The target is the fatty acid-binding protein of the storage mite Tyrophagus putrescentiae. The binding site is a mostly helical stretch near its N-terminus, together with the neighbouring loops.

Target sequence: MVQLNGSYKLEKSDNFDAFLKELGVNFVTRNLAKSASPTVEVIVDGDSYTIKTSSTLKNSEIKFKLGEEFEEDRADGKKVQTSVTKEGDNKLVQVQKGDKPVTIVREFSEEGLTVTATVNGVTSVRFYKRQ

Starting design, a three-helix minibinder of 74 residues: DEEEEEAIAAEIRELLDNLEDYDYKKEAVKFLKNIEKSMREDMDEEDAEELKKFFKEYPELYERFLKLLKKLLQ

Folding the sequences together gives this model.
């Protein structure tokens, strides 16, 4: 059983600029986001989750219960309805609804956290090493 | 919107301040290099127009950006 609790530091990033551009994020904001090397902290308390993303540039946080919809502030400046489910014991699937639906799959392993985000067929993969 | 643009400009000012004060934060250097690489490798028309528009609105940031780029590339 993989431990989800922990701190994960960005190590690899693939296609993130294209994902953000497809989401509608402007050039300047995309370059700010690309220059960050965030740390993701995951806190699990029963079915309640907190995922904090922090860097020297910007901090954000989501809190949720599995299966319950919540309002999320997204990188494109829009507020979206989001829900998160768990697949097996090592995968969280986040769905952001709206005019540009986004699916974010977080897969946990002993090495770290792989985050795969897709919008309109454009997929970004980012790997965060377990600290 | 104007509030979002000002927030972005403020973040860029802080990045540039860090570089000018010789506080070479990794993220600030990365920001400069990413912009320079994009400009060198032929940005598409939409991105080029967005960058031009931003720097016309914040011309002091453009001048600081060019000055720091010259230092970084030497």
């Amino acid at each position: 059983m993989v431990q989800l609790n922990g701190s994960y530091k960005l190590e690899k990033s693939d296609n993130f600029d294209a994902f953000l551009k497809e989401l509608g994020v402007n050039f300047v904001t995309r370059n700010l986001a690309k220059s960050a090397s965030p740390t993701v902290e995951v806190i699990v308390d029963g079915d309640s989750y907190t995922i904090k993303t922090s860097s020297t540039l910007k901090n954000s946080e989501i809190k949720f219960k599995l299966g319950e919809e919540f309002e999320e502030d997204r990188a494109d400046g829009k507020k979206v309805q989001t829900s998160v489910t768990k697949e097996g014991d090592n995968k969280l699937v986040q769905v952001q609804k709206g005019d540009k639906p986004v699916t974010i799959v977080r897969e946990f392993s002993e090495e770290g956290l792989t985050v795969t985000a897709t919008v309109n067929g454009v997929t970004s993969v980012r790997f965060y090493k377990r600290q | 919107d104007e509030e979002e643009e000002e927030a972005i400009a403020a973040e860029i000012r802080e990045l540039l301040d860090n570089l000018e004060d010789y506080d070479y934060k990794k993220e600030a250097v990365k920001f400069l290099k990413n912009i320079e690489k994009s400009m060198r490798e032929d940005m598409d028309e939409e991105d080029a127009e967005e960058l031009k528009k931003f720097f016309k609105e914040y011309p002091e940031l453009y001048e600081r950006f060019l000055k720091l780029l010259k230092k970084l590339l030497q």

All structures and outcomes here are computed, with binding judged from a predicted interface and never measured at the bench.

At the start, the binder's first helix lies against target V28, L32 and L57. Its second helix runs from target T56 and S35 to N31 and F27. The following loop and third helix meet target N26, F27 and V28 and form salt bridges with target K21 and R30. Each round mutates the best design so far, called the incumbent.

Round 1 combines I8F, E11R and D44K, and predicted binding is weaker. In the first helix, binder I8 only grazes the target and E11 leans on target L32, while loop residue D44 pairs with target K21. The variant cannot be placed reliably, so its contacts are unknown. A lysine facing K21 could be repelled, but no single mutation can be blamed.

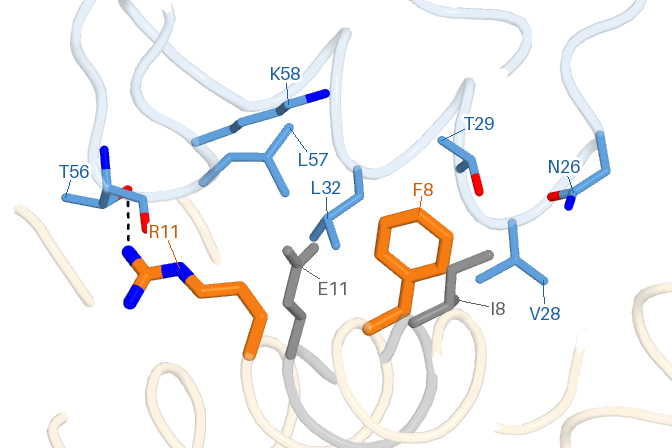
E11R and I8F near target V28, T29, L32 and L57, with old side chains gray, new ones orange and target residues blue. These views use one predicted model apiece and draw its polar contacts as dashes; some don't hold up in repeat predictions, and the text doesn't count them.

Round 2 makes E11I alone, and predicted binding is much stronger. The isoleucine keeps the glutamate's contact with target L32 and also reaches target L57. Elsewhere, binder I8 settles against target T29, and binder Y24 against target T56. A hydrocarbon side chain probably suits the space between these leucines better than a carboxylate, which is costly to shield from water. This variant becomes the incumbent.

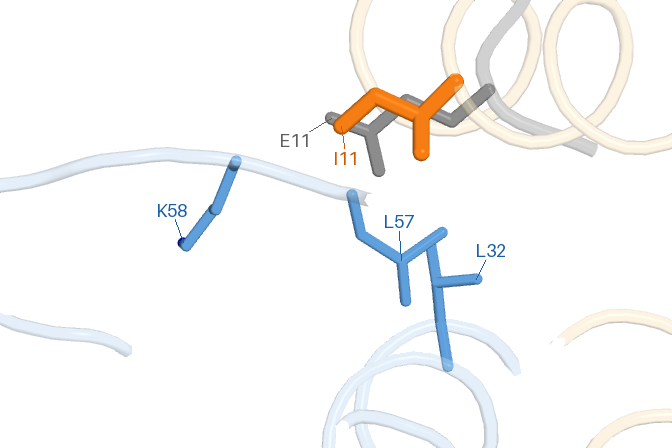
E11I beside target L32, L57 and K58.

In round 3, E5N leaves predicted binding about the same. This position, early in the first helix, has no consistent target contact as glutamate and only brushes target N26 as asparagine. It seems too peripheral to matter much, and the mutation is not kept.

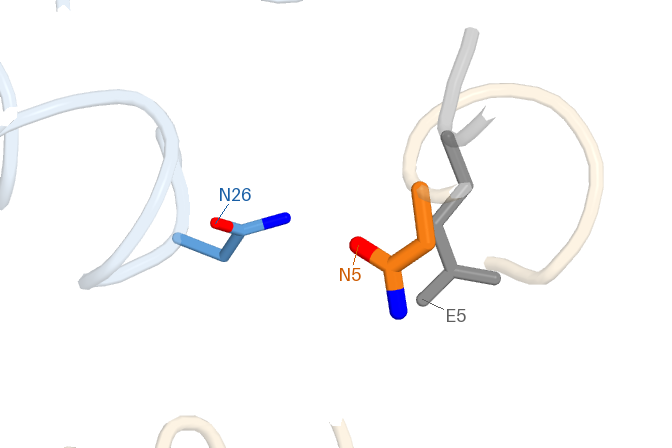
E5N with target N26.

Round 4 brings D44V, L51A and F54I, a set strongly disfavored by the calculation. In the incumbent, D44 forms a salt bridge with target K21, and third-helix L51 and F54 cover target F27 and V28 respectively. No dependable arrangement emerges for the variant. Removing a charge while shrinking both hydrophobic side chains plausibly undermines this end of the interface, though their shares are unknown.

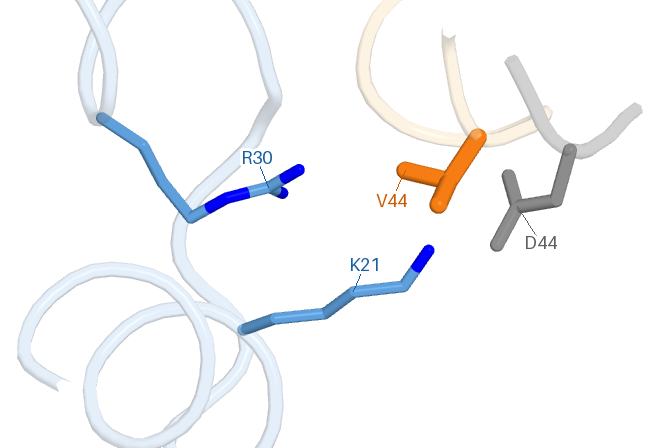
D44V near target K21 and R30, with the variant laid onto the earlier design's pose.

Round 5 tries E50D, which is predicted to be harmless but no improvement. In the third helix, the aspartate preserves the contact with target N26 and the hydrogen bond to the backbone of target F27, and also rests against F27. Either length of acid apparently serves here. The incumbent retains E50.

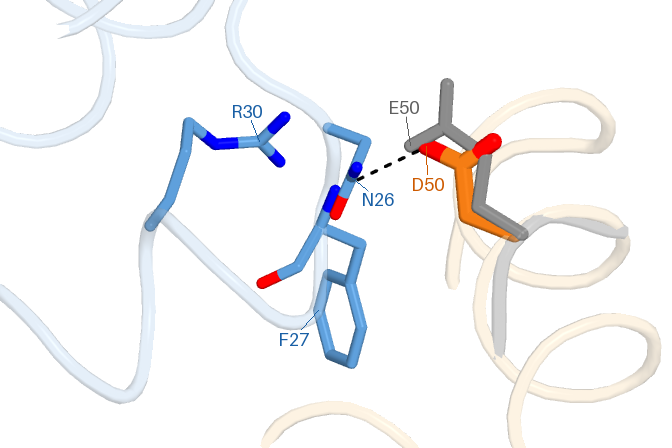
E50D beside target N26, F27 and R30.

Round 6, with I35L, D47E and L51V, is far inferior by the score. Second-helix position 35 still meets target F27 but loses target N31, which gains a hydrogen bond from the backbone of binder F31. In the third helix, E47 maintains the salt bridges to target K21 and R30, and both it and V51 still touch F27. Such modest contact changes do not explain so large a drop, although the fit around the aromatic ring may be sensitive to shape.

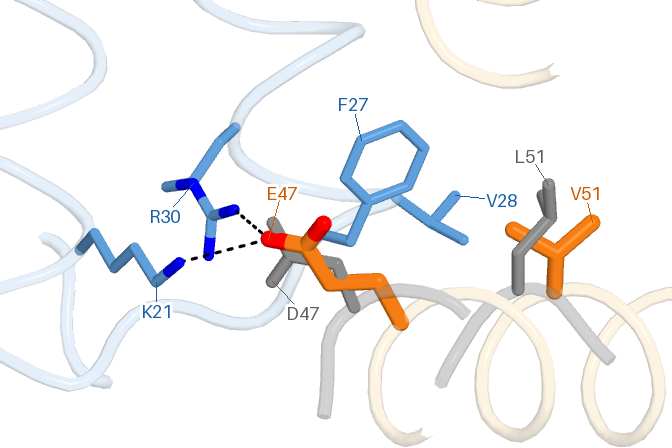
D47E and L51V with target K21, F27, V28 and R30.

Round 7 puts K30R in the binder's second helix, and the calculation is indifferent. Like the lysine, the arginine lies against target S35, and it adds a hydrogen bond to that residue's backbone. The new bond may do little more than replace one with water. The lysine stays.

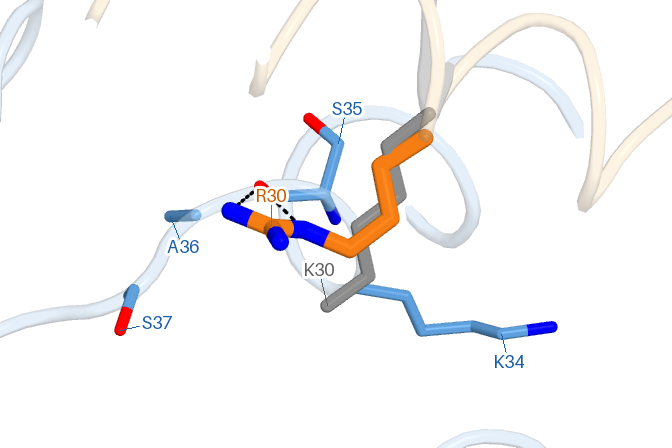
K30R alongside target K34, S35, A36 and S37.

With Y24P, E27D and L51Y in round 8, predicted binding is much weaker. In the incumbent's second helix, Y24 touches target T56 and E27 hydrogen-bonds to it, while binder L51 sits against target F27. The variant's placement is too uncertain to interpret. Proline could disturb the helix, aspartate could fall short of T56, or tyrosine could crowd F27.

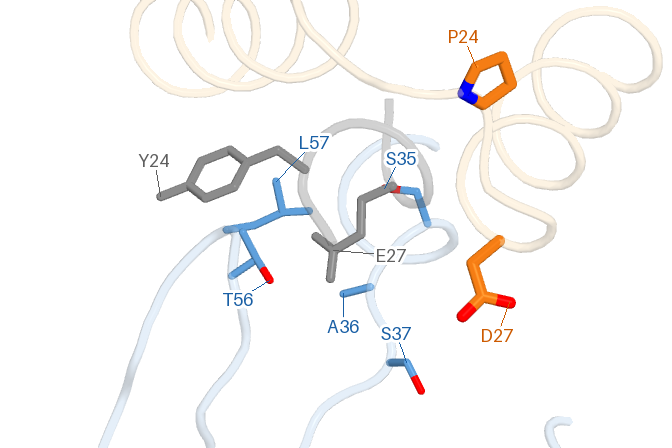
E27D and Y24P near target S35, T56 and L57, with the variant laid onto the earlier design's pose.

Round 9 introduces E27L, which is level with the incumbent by the score. The hydrogen bond to target T56 gives way to leucine contacts with target S35, A36, T56 and L57. Binder N34 and the backbone of binder F31 gain hydrogen bonds to S35, but binder I11 and L15 lose touch with L57. The gains and losses appear to cancel, and the glutamate remains.

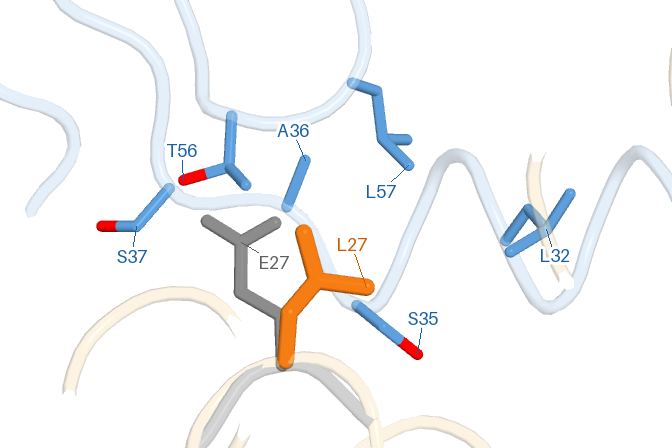
E27L among target L32, S35, A36, T56 and L57.

In round 10, I35V is predicted to be harmless, without being helpful. Valine touches target F27 and N31 just as isoleucine does. Both side chains branch at the beta carbon, and isoleucine's extra methyl group looks dispensable. The incumbent is unchanged.

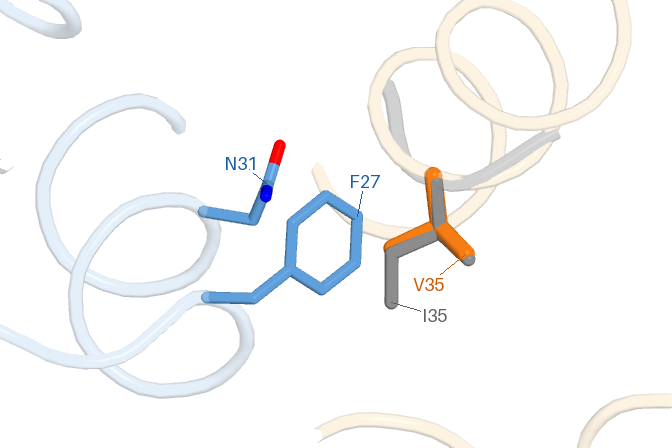
I35V beside target F27 and N31.

Round 11 joins I35L, E50D and F54M, and the combination is predicted to be very harmful. Binder L35 keeps target F27 and N31, but D50 loses the hydrogen bond to the F27 backbone and only skims target N26, and M54 scarcely reaches target V28. Binder I8 shifts from target T29 and L32 to V28. New hydrogen bonds from binder K30 and S38, to target S35 and N31 respectively, do not compensate. Since E50D alone is tolerated, suspicion falls on the other mutations or on their interplay with it.

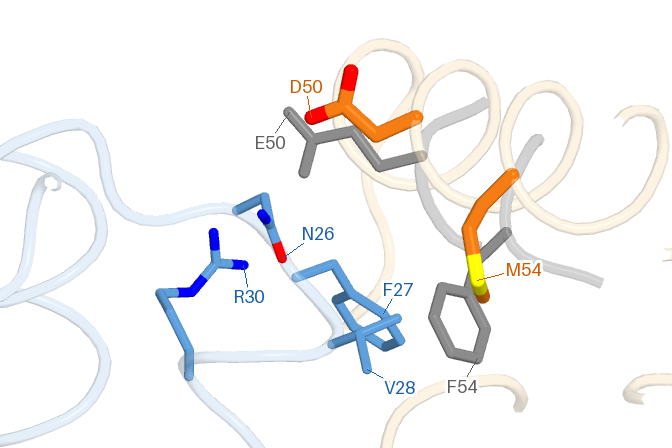
E50D and F54M with target N26, F27, V28 and R30.

Round 12 makes D1S, I12V and D42G, and the result is favored by the calculation. Binder loop positions 1 and 42 have no lasting target contact before or after. In the first helix, V12 holds the contact with target L32, while binder I8 moves from target T29 and L32 onto V28. The smaller side chain may let the helix settle differently, or glycine may ease the loop's turn, but the contacts do not identify the cause. All three mutations join E11I in the new incumbent.

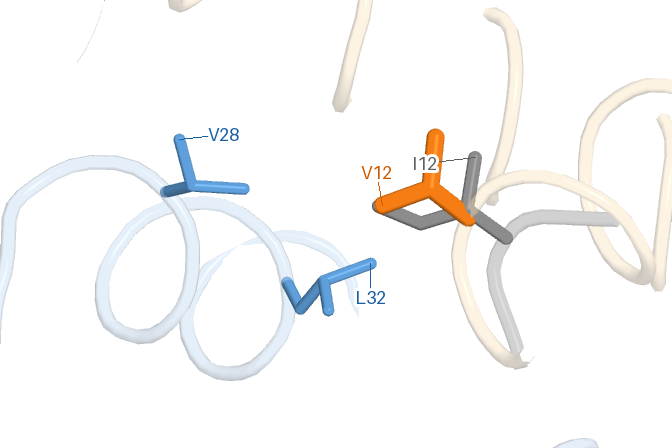
I12V next to target V28 and L32.

Round 13 applies K30R to this incumbent, and predicted binding is essentially unchanged. The arginine again keeps the contact with target S35 and adds a hydrogen bond to its backbone. That bond brings no evident benefit in either background, and the mutation is set aside.

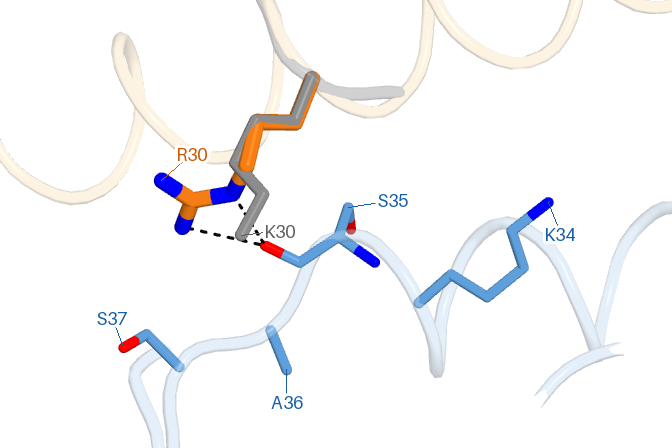
K30R near target K34, S35, A36 and S37.

Round 14 tests Y24W, which is predicted to be very harmful. The incumbent's tyrosine rests on target T56 and L57, whereas tryptophan finds no stable contact with the target, and binder E14 also comes away from L57. The larger ring system probably cannot sit where the tyrosine does. Being aromatic is not enough at this position.

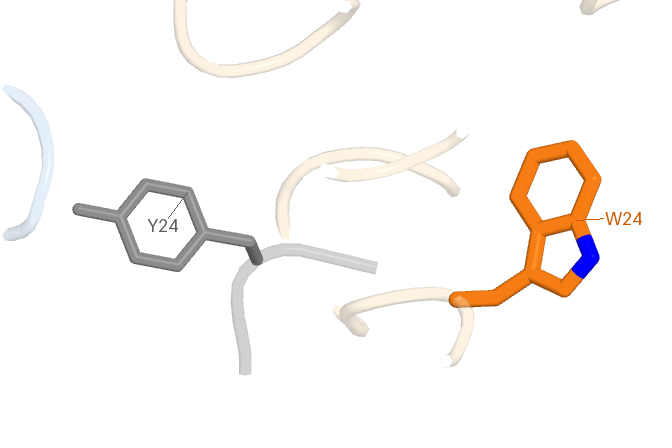
Y24W with the old binder laid onto the new pose, and no target residue close enough to be drawn.

Round 15 combines E14S, E27Y and E50L, and the variant is far inferior by the score. Serine at first-helix position 14 no longer reaches target L57. Binder Y27 keeps target S35 and A36 and adds L57, trading the hydrogen bond to target T56 for one to the backbone of target L32. Binder L50 still touches target N26, but its side chain cannot hydrogen-bond to the backbone of target F27. The losses may outweigh the gains, which include binder N34 engaging target K34 and S35, but no mutation is isolated.

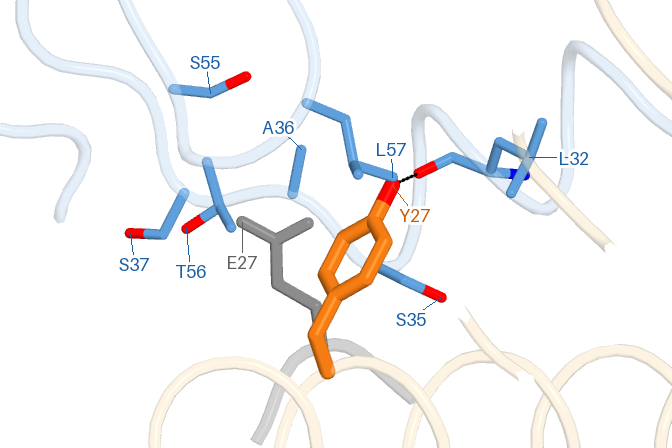
E27Y among target L32, S35, A36, T56 and L57.

In round 16, I8V, E27V and F54W together make predicted binding weaker. Binder position 8 switches from target V28 to T29, while W54 stays on V28 and is joined there by binder F31. Binder V27 touches target S35, T56 and L57 but gives up A36 and the hydrogen bond to T56. Binder I11, E14 and Y24 all lose L57, which suggests a poorer fit around that loop.

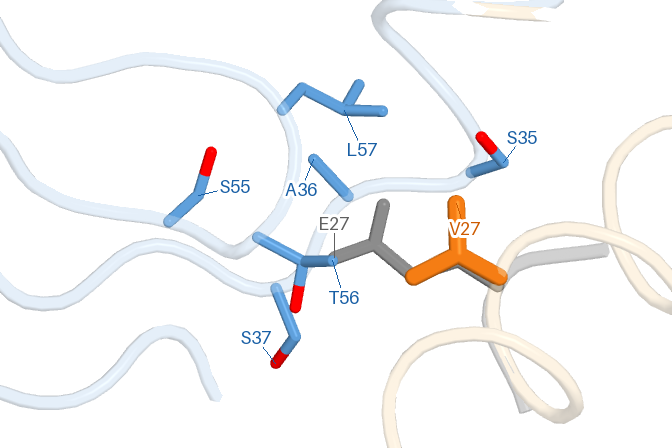
E27V with target S35, A36, T56 and L57.

Round 17 makes N34L, and the calculation strongly disfavors it. This second-helix asparagine has only glancing contact with target N31 and K34, yet with leucine there the binder has no well-defined position on the target. The contacts alone do not account for this. One possibility is that the polar surface opposite needs a partner able to hydrogen-bond with it or with nearby water.

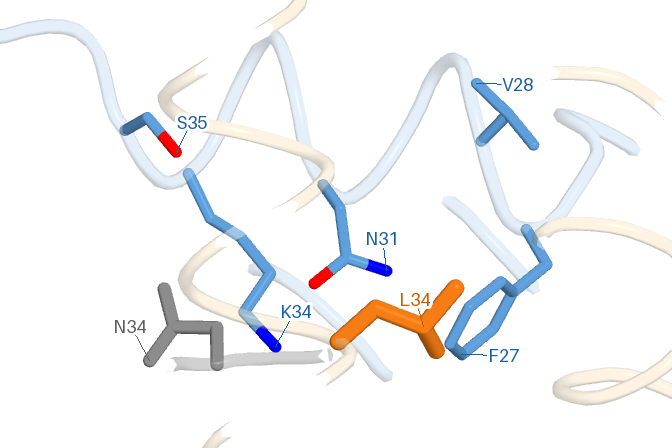
N34L near target N31, K34 and S35, with the variant laid onto the earlier design's pose.

Round 18 brings I11A, Y24R and E36Y, a set predicted to be harmful. Binder A11 loses target L57 and hardly reaches target L32. Binder R24 keeps target T56 but loses L57, which binder E14 also leaves. Second-helix position 36 has no steady partner in either form, and binder K30 gains a hydrogen bond to the backbone of target K34. Thinner cover over the target's leucines is a likely cause and agrees with round 2, though the mutations cannot be separated.

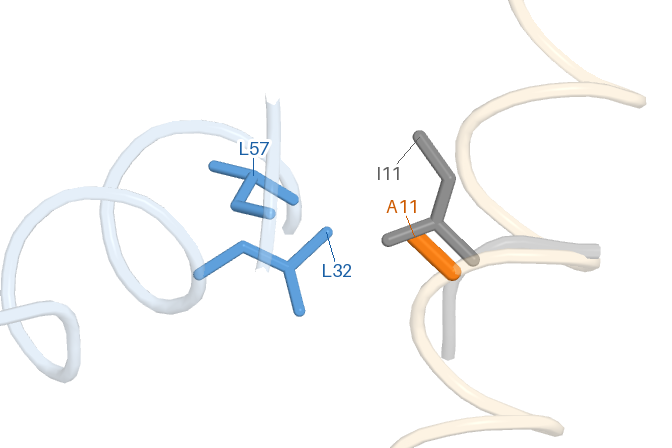
I11A beside target L32 and L57.

Round 19 tries E27V alone, and it is inferior by the score. The valine keeps target S35 and lies against target T56 and L57, but the A36 contact and the hydrogen bond to T56 disappear, and binder E14 loses L57. Leucine forfeits the same bond without penalty in round 9, albeit on an earlier incumbent, so the bond is unlikely to be the whole explanation. Valine's shorter reach, which misses A36, and its lower helix propensity may both contribute.

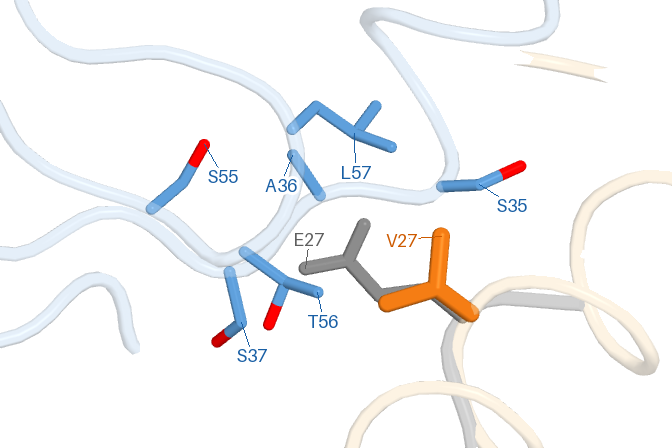
E27V near target S35, A36, S37, T56 and L57.

The best design overall is the incumbent from round 12, carrying D1S, E11I, I12V and D42G. Its predicted binding is much stronger than that of the starting design, and its interface is modelled with confidence.

Final sequence: SEEEEEAIAAIVRELLDNLEDYDYKKEAVKFLKNIEKSMREGMDEEDAEELKKFFKEYPELYERFLKLLKKLLQ

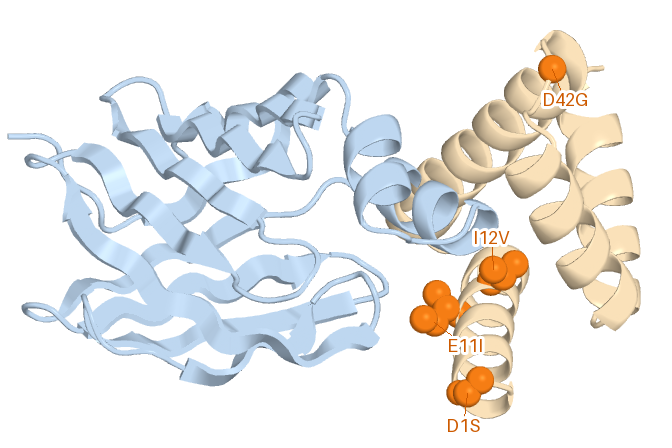
The whole final complex, with the target pale blue, the binder pale orange and side chains that differ from the start as orange spheres.

The predictions favor a binder that covers target F27, V28, L32 and L57 with well-fitted hydrophobic side chains. The clearest gain comes from isoleucine in place of glutamate at binder position 11, spanning L32 and L57. Binder V12 and F31 add to the cover of L32, and E14, L15 and Y24 to that of L57. Binder I8 and F54 meet V28, while I35, S38, M43 and L51 surround F27, with valine also acceptable at 35.

Around this patch, the favored design keeps polar partners: binder D44 and D47 opposite the target's basic K21 and R30, an acid of either length at 50 for the backbone of target F27, and asparagine at 34. Binder position 27 accepts glutamate or, in the background tested, leucine, and position 30 takes lysine or arginine.

The single mutations to avoid, according to the predictions, are Y24W, N34L and, less severely, E27V. Every combination that alters binder D44, L51 or F54 is also disfavored, so these are best left alone, although none is tested singly. An added hydrogen bond near target S35 brings no predicted gain, whereas filling the space between the target's leucines does.